The target is a YtzH-like protein from Bacillaceae.

Target sequence: MTLTTNHLLTLLQDILHEQSSELQADVSEYQQIKRLVKTMMANNSISNETLLQLLPEIYNYGRLGENAQNMEELIHSNKDNIEQWLHAIDETTLQ

Starting nanobody, numbered sequentially along its chain: EVQLQASGGGLVQAGGSLRLSCAASGSTSNIVIMAWYRQSPGKERELVAKSIDGITFYADSVKGRFTISNDAAKNTVDLQMNSLKPEDTAVYYCNALLFIPGGGLGFFVDVWGQGTQVTVSS

Predicted complex (target, then binder):
Amino acid sequence: MTLTTNHLLTLLQDILHEQSSELQADVSEYQQIKRLVKTMMANNSISNETLLQLLPEIYNYGRLGENAQNMEELIHSNKDNIEQWLHAIDETTLQ
Amino acid sequence: EVQLQASGGGLVQAGGSLRLSCAASGSTSNIVIMAWYRQSPGKERELVAKSIDGITFYADSVKGRFTISNDAAKNTVDLQMNSLKPEDTAVYYCNALLFIPGGGLGFFVDVWGQGTQVTVSS
Repeated sequence: MTLTTNHLLTLLQDILHEQSSELQADVSEYQQIKRLVKTMMANNSISNETLLQLLPEIYNYGRLGENAQNMEELIHSNKDNIEQWLHAIDETTLQ
Repeated sequence: EVQLQASGGGLVQAGGSLRLSCAASGSTSNIVIMAWYRQSPGKERELVAKSIDGITFYADSVKGRFTISNDAAKNTVDLQMNSLKPEDTAVYYCNALLFIPGGGLGFFVDVWGQGTQVTVSS
């Protein structure tokens, strides 16, 4: 079953929002962030230019989190970035 | 750096099968997506199949006949081609999408292997 673009973005949004709200994460969540970005790249499914330009940053965040010694610190240092990503996702899904 | 080596091409009669293999070497941890493309004379290079983490994508023209699979232990991606038609005659290219960290932002970039000729005779 092929997931729709909005479904993929909603999953990504949920992970990022929960991490930012709770300052907690586990390795599987970062692996899922990487997988969601890879899937959207493979689908060539994102038409919003702002979000497209942020995908490398979101992917890198997943890579860093997967190997992080202190996930709370990583989330905290990326709160402004996460808010930017969440905003771009909202703009894409509200269309 | 990542290097891609494609193999398995050849001449086959219509209705036959071939298995292509692409092996990646070098900084393979940077690979995000592996794919097969093909190009017939006088035509644009077209996607055949992509594979990411067990999720597969196929061009409509090959669905049900071709299967992409990867072996993470060997860093290979294979393309099993069944029920071949003369229209499948092309040079087949292995492709990898890489993520390059650095410069603060990182970026995605494509790497291409050398092509392998598949010829399907009627």

Every structure described here, and every gain, loss or lack of change, is computed rather than measured.

Trial 1 makes the substitution K50Q in CDR2 of the starting nanobody, our first template, which has no reliable placement on the target. Predicted affinity is lower, so K50 stays. The variant cannot be placed either, leaving no contacts to explain the difference.

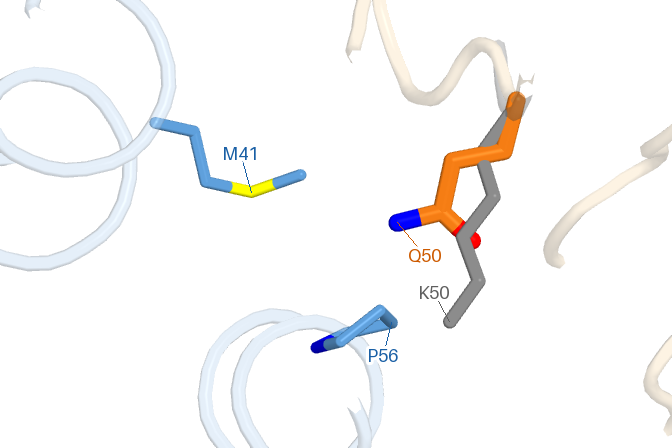
K50Q with target M41 and P56, showing the old side chain in gray, the new one in orange and target residues in blue. Only one of the repeated predictions is pictured each time, with dashes for its possible hydrogen bonds; a bond that most other predictions lack is treated as absent in the text.

Trial 2 tries G106P in CDR3, where the glycine has no defined partners. This variant is expected to be a much stronger binder and becomes the template. The nanobody now takes a definite position, with P106 against target P56, E57 and N60. Proline restricts a backbone that glycine leaves flexible, so it probably steadies the loop while supplying a ring for packing.

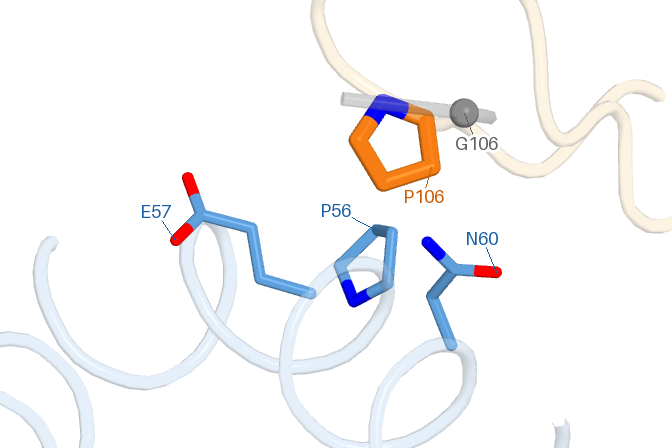
G106P with target P56, E57 and N60.

Trial 3 combines K50Y+F57S+P101E. In the template, K50 rests on target A42 and hydrogen-bonds to its backbone, F57 covers target A42 and N43, and P101 grazes target N60 and R63. The set is predicted to be very damaging and is dropped. No dependable complex remains. Losing the lysine's hydrogen bond may contribute, but the three effects cannot be separated.

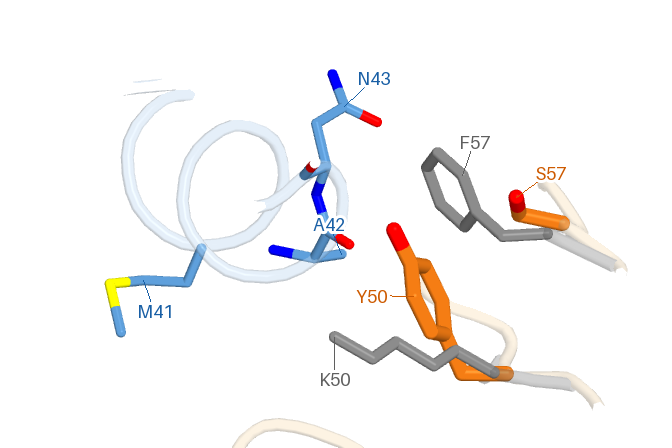
K50Y and F57S with target M41, A42 and N43.

Trial 4, I52W, enlarges a CDR2 residue that lies against target K38 and A42. The variant is predicted to bind far worse, and the template is unchanged. With no clear binding position to inspect, we can only suppose that the bulky indole is hard to accommodate in this version of the nanobody.

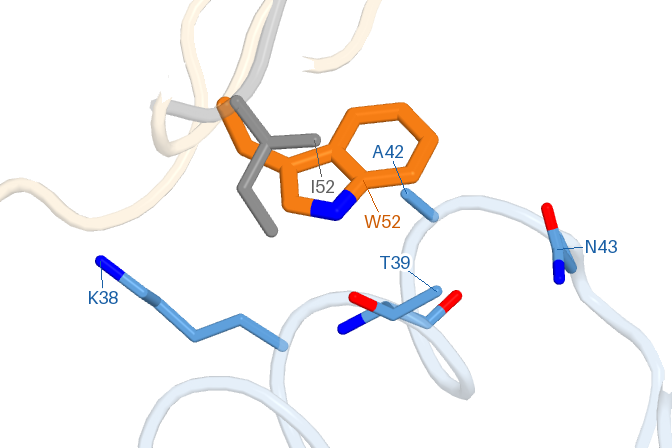
I52W with target K38, T39, A42 and N43.

Trial 5 makes F99L in CDR3, where the phenylalanine meets target P56, Y59, N60 and R63. The substitution is predicted to be tolerated, with about the same affinity, and is not adopted. Leucine keeps all those partners except R63, while binder I52 picks up target T39. An aromatic ring seems unnecessary at position 99.

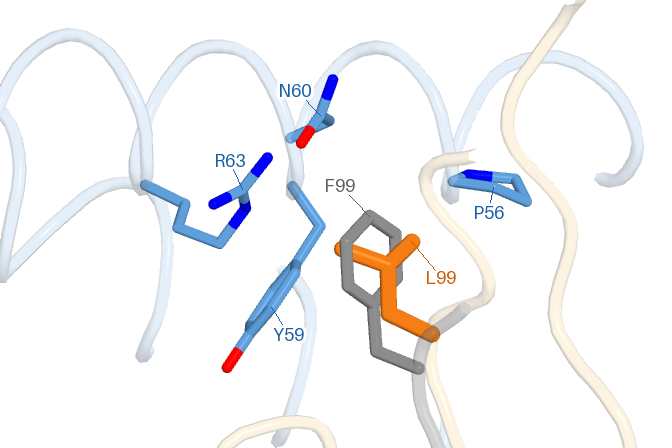
F99L with target P56, Y59, N60 and R63.

Trial 6 tests V32I+D53Y+F108R. V32 in CDR1 contacts target K38 and Y59, D53 forms a salt bridge with that same lysine, and F108 sits among target V37, M41, L55, P56 and Y59. Predicted affinity is far lower, and the set is discarded. The nanobody no longer settles in place, plausibly because a charge enters a hydrophobic patch just as the salt bridge's acid is removed.

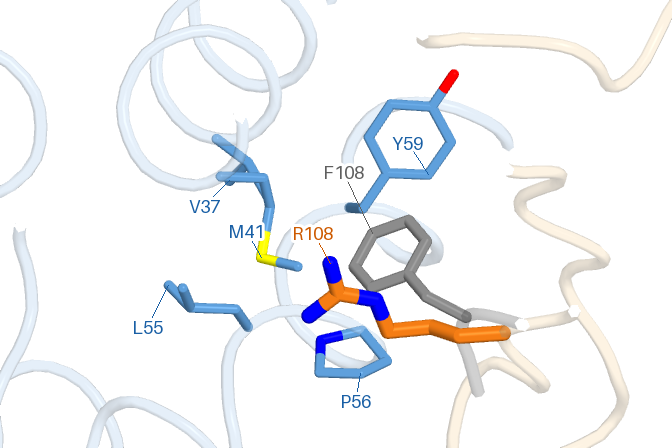
F108R with target V37, M41, L55, P56 and Y59.

Trial 7 brings together V32L+I52W+F99L+P101V. On the target, V32 touches K38 and Y59, I52 touches K38 and A42, F99 spans P56, Y59, N60 and R63, and P101 skims the last two. The combination is expected to help greatly and becomes the template.

L32 and V101 keep their predecessors' partners, L99 gives up target R63, and binder F57 leaves target A42 and N43. W52 retains target K38 and A42 and adds both packing and a hydrogen bond with T39. Alone, I52W is predicted to be very damaging and F99L neutral, so the tryptophan's value appears to depend on its surroundings. The accompanying changes may let it fit, but no single substitution can take the credit.

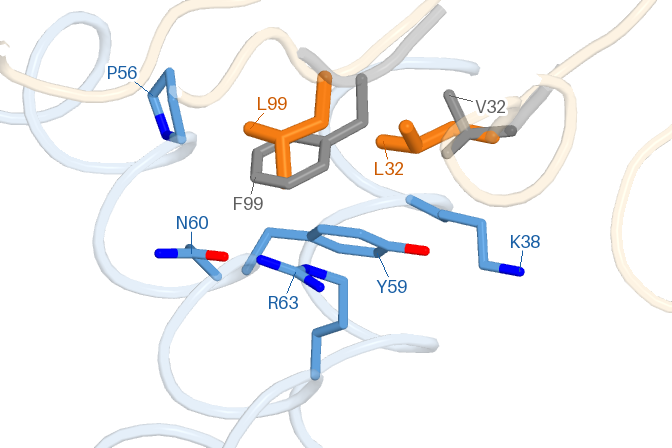
F99L and V32L with target K38, P56, Y59, N60 and R63.

Trial 8 introduces I33Q at a CDR1 residue nestled against target M41 and A42. The result is expected to be a much weaker binder, so I33 is kept. No convincing complex forms in the model, probably because a polar amide is a poor partner for these nonpolar side chains.

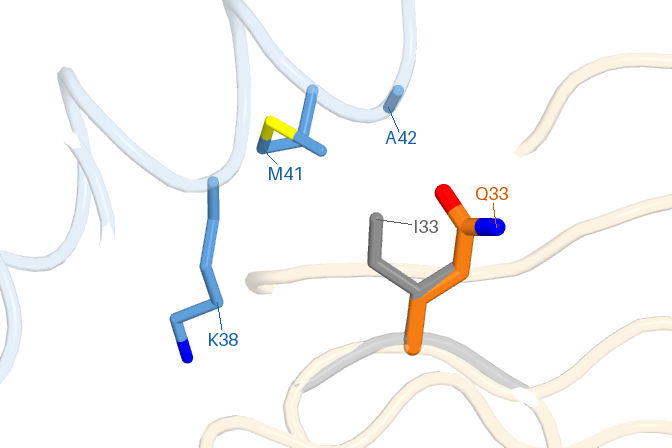
I33Q with target K38, M41 and A42.

Trial 9 makes N30P+P106I+F107I. N30 and F107 only brush target R63 and P56, respectively, whereas P106 presses on target P56, E57 and N60. These changes are expected to hurt badly and are set aside. The nanobody's placement becomes uncertain. Given trial 2, losing P106 is the leading suspect, although a new proline could also distort CDR1.

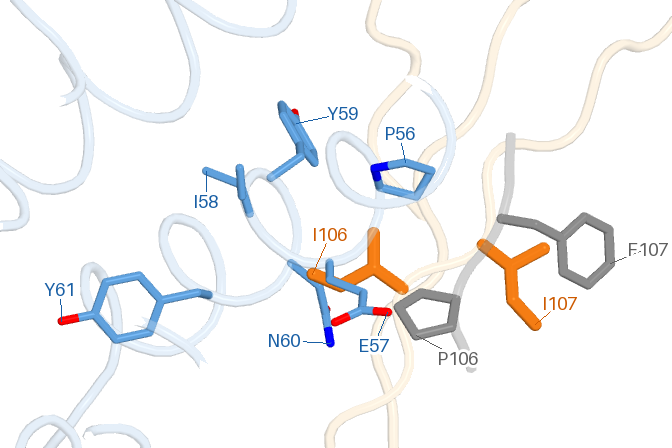
P106I and F107I with the target stretch from P56 to Y61.

Trial 10 tries N30Q+L97V+L99I+F107I. L97 leans on target M41 and L99 on target P56, Y59 and N60, while N30 and F107 make their glancing contacts with target R63 and P56. The variant is predicted to bind much worse and is not kept. Its contacts cannot be assigned reliably. Valine and isoleucine branch closer to the backbone than leucine, so these apparently mild swaps may spoil the fit of CDR3.

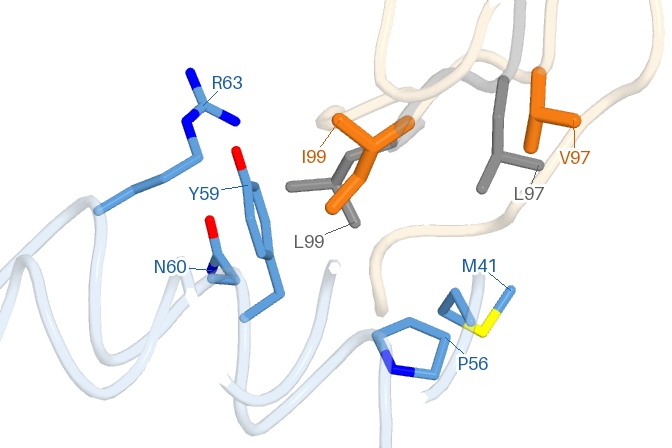
L99I and L97V with target M41, P56, Y59, N60 and R63.

Trial 11 makes L99V alone, shortening the side chain that reaches target P56, Y59 and N60. Predicted affinity is much lower, and L99 stays. The complex loses its defined arrangement. Since phenylalanine and leucine both serve here, valine probably lacks the reach, or its early branch disturbs the loop.

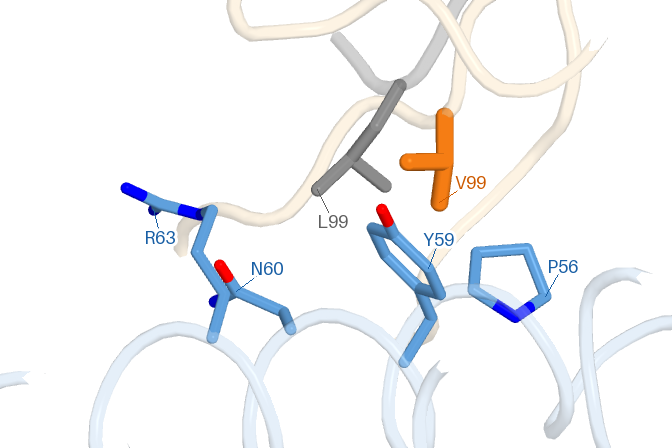
L99V with target P56, Y59, N60 and R63.

Trial 12 combines L32K+L99F+V101L+F108L. L32 adjoins target K38 and Y59, L99 and F108 share target P56 and Y59, and V101 lightly meets target N60 and R63. Together the substitutions are predicted to be highly damaging, and none is retained. No trustworthy placement emerges. A lysine could be repelled by target K38, and leucine may cover less of the hydrophobic patch than F108 does.

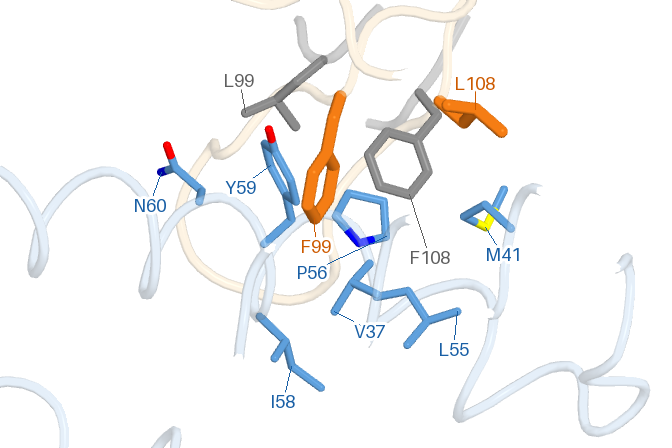
F108L and L99F with target residues including V37, M41, L55, P56 and Y59.

Trial 13, I33Y, puts an aromatic ring where isoleucine contacts target M41 and A42. This is expected to hurt severely, so the template stands. The variant finds no settled position. With glutamine and tyrosine both disfavored, the site seems to need a compact, nonpolar side chain.

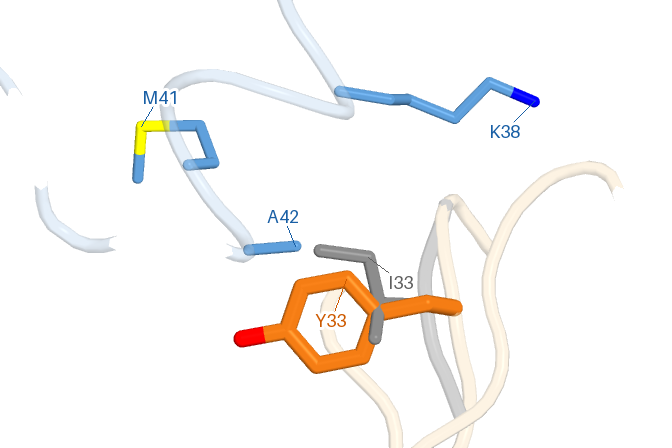
I33Y with target K38, M41 and A42.

Trial 14 makes F107Y, adding a hydroxyl to a ring that just grazes target P56. The substitution is predicted to be advantageous and joins the template. Y107 touches that proline just as lightly, while elsewhere binder D53 gains contact with target R35. A more polar ring may suit the interface's edge, but the local contacts do not explain the gain.

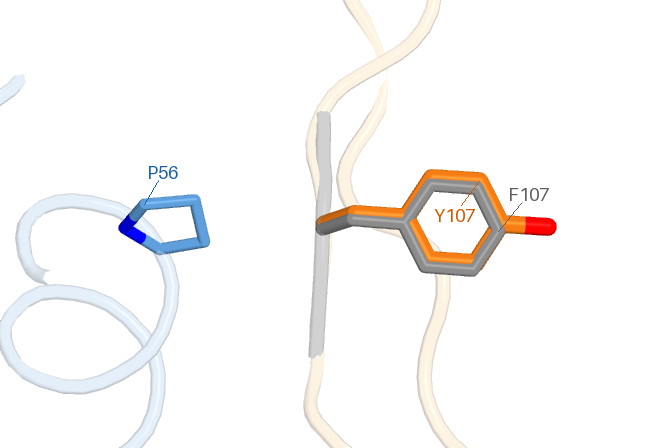
F107Y with target P56.

Trial 15 tests L32P+D53N+F108R. L32 lies against target K38 and Y59, D53 contacts target R35 and pairs with the charge of K38, and F108 occupies the hydrophobic patch. The variant is expected to be a far weaker binder and is dropped. As in trial 6, no clear complex survives the removal of the acid together with arginine at 108. Proline may additionally strain CDR1.

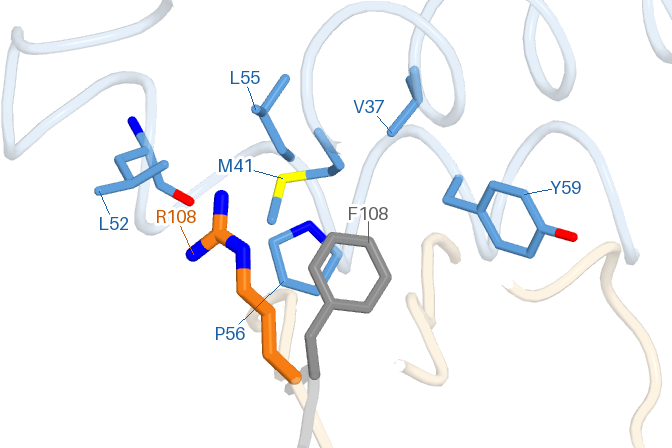
F108R with target V37, M41, L52, L55, P56 and Y59.

Trial 16, I55M+L98V+I100V, changes one CDR2 and two CDR3 residues that have no persistent contact with the target. Predicted affinity is higher, and all three enter the template. The new side chains make no lasting contact either, so the interface offers no explanation. An indirect effect on loop shape is possible.

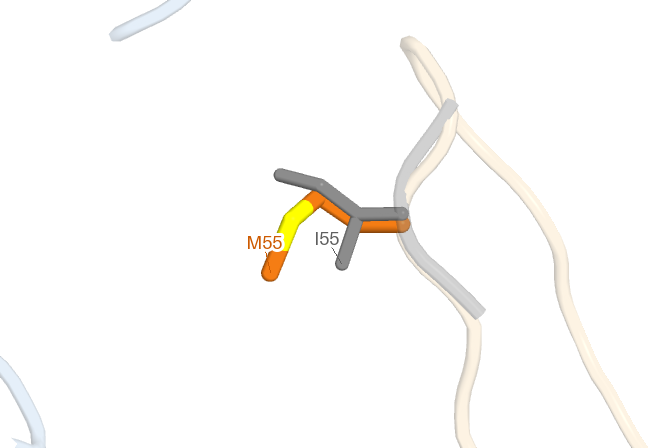
I55M, with no target residue near enough to be drawn.

Trial 17 makes W52L, replacing the ring that lies across target K38, T39 and A42 and hydrogen-bonds to T39. The variant is predicted to bind worse, so W52 remains. Leucine reaches only target K38, and its side chain cannot form a hydrogen bond. This suggests that tryptophan's breadth and polar ring nitrogen are useful in the present template, despite the result in trial 4.

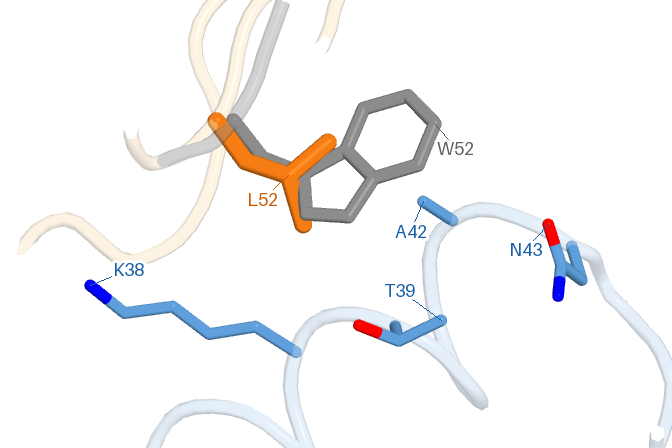
W52L with target K38, T39, A42 and N43.

Trial 18 tries N30S+L32K+K50R+P106K. On the target, N30 skims R63, L32 meets K38 and Y59, K50 bonds to the backbone of A42, and P106 rests on P56, E57 and N60. Predicted affinity is far lower, and the template is retained. The nanobody cannot be placed with confidence. Losing the rigid proline may be responsible, as may adding positive charge near target K38.

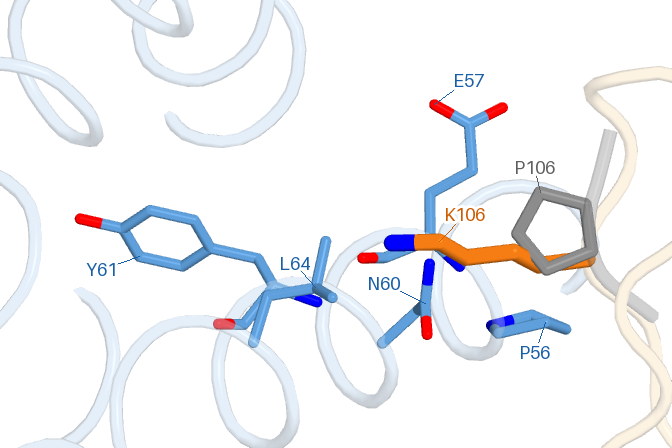
P106K with target P56, E57, N60, Y61 and L64.

Trial 19 combines L32Y+L97N+L99M+P106L. Between them, the three leucines cover target K38, M41, P56, Y59 and N60, and the proline adjoins target P56, E57 and N60. The set is predicted to be strongly damaging and is not adopted. No well-defined complex results. Plausible causes include a polar asparagine facing target M41 and a looser CDR3, though neither is tested alone.

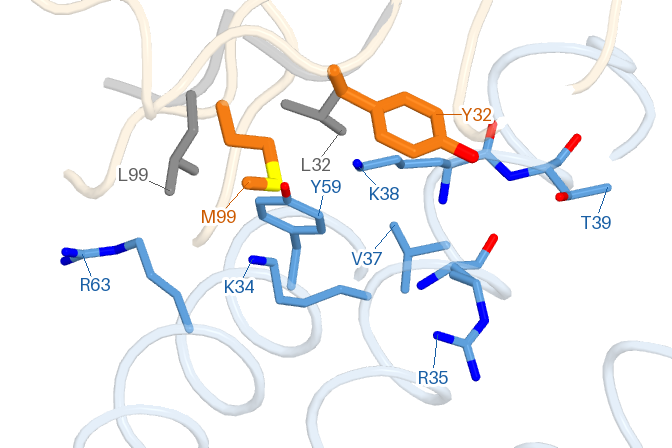
L32Y and L99M with target residues including K38, Y59 and R63.

The best design overall is the template from trial 16, carrying V32L+I52W+I55M+L98V+F99L+I100V+P101V+G106P+F107Y. It is expected to be a much stronger binder than the starting nanobody, and its interface is modelled with confidence.

Final sequence: EVQLQASGGGLVQAGGSLRLSCAASGSTSNILIMAWYRQSPGKERELVAKSWDGMTFYADSVKGRFTISNDAAKNTVDLQMNSLKPEDTAVYYCNALVLVVGGGLPYFVDVWGQGTQVTVSS

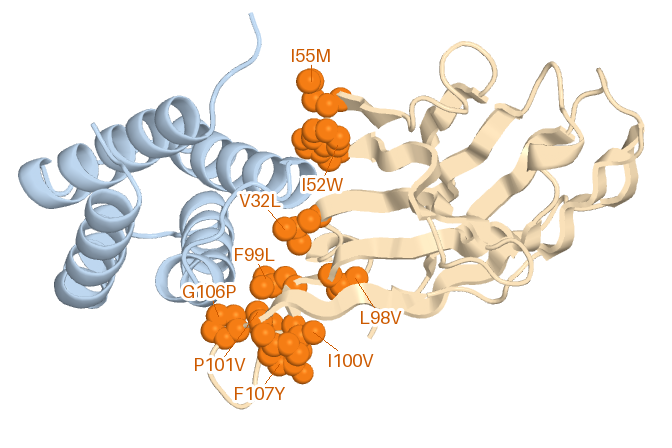
The whole final complex, with the target in pale blue, the binder in pale orange and side chains that differ from the start as orange spheres.

For this target, the predictions favor a largely hydrophobic surface laid against its helices. In CDR3, that means phenylalanine at 108 for the patch of target V37, M41, L55, P56 and Y59, leucine at 97 beside target M41, and leucine or phenylalanine at 99. Proline at 106, against target P56, E57 and N60, gives the clearest predicted gain from a single substitution. In CDR1, the favored residues are aliphatic: leucine at 32 and isoleucine at 33.

CDR2 supplies the polar links, with K50 bonding to the backbone of target A42, D53 pairing with target K38, and W52 bonding to target T39, although tryptophan is favored only once the other trial 7 substitutions are present. At the edge, tyrosine is preferred to phenylalanine at 107.

The predictions argue directly against glutamine or tyrosine at 33 and valine at 99. Less certainly, because the evidence comes from combined substitutions, they also discourage placing positive charge at 32 or 108, removing the acid at 53, or replacing the proline at 106.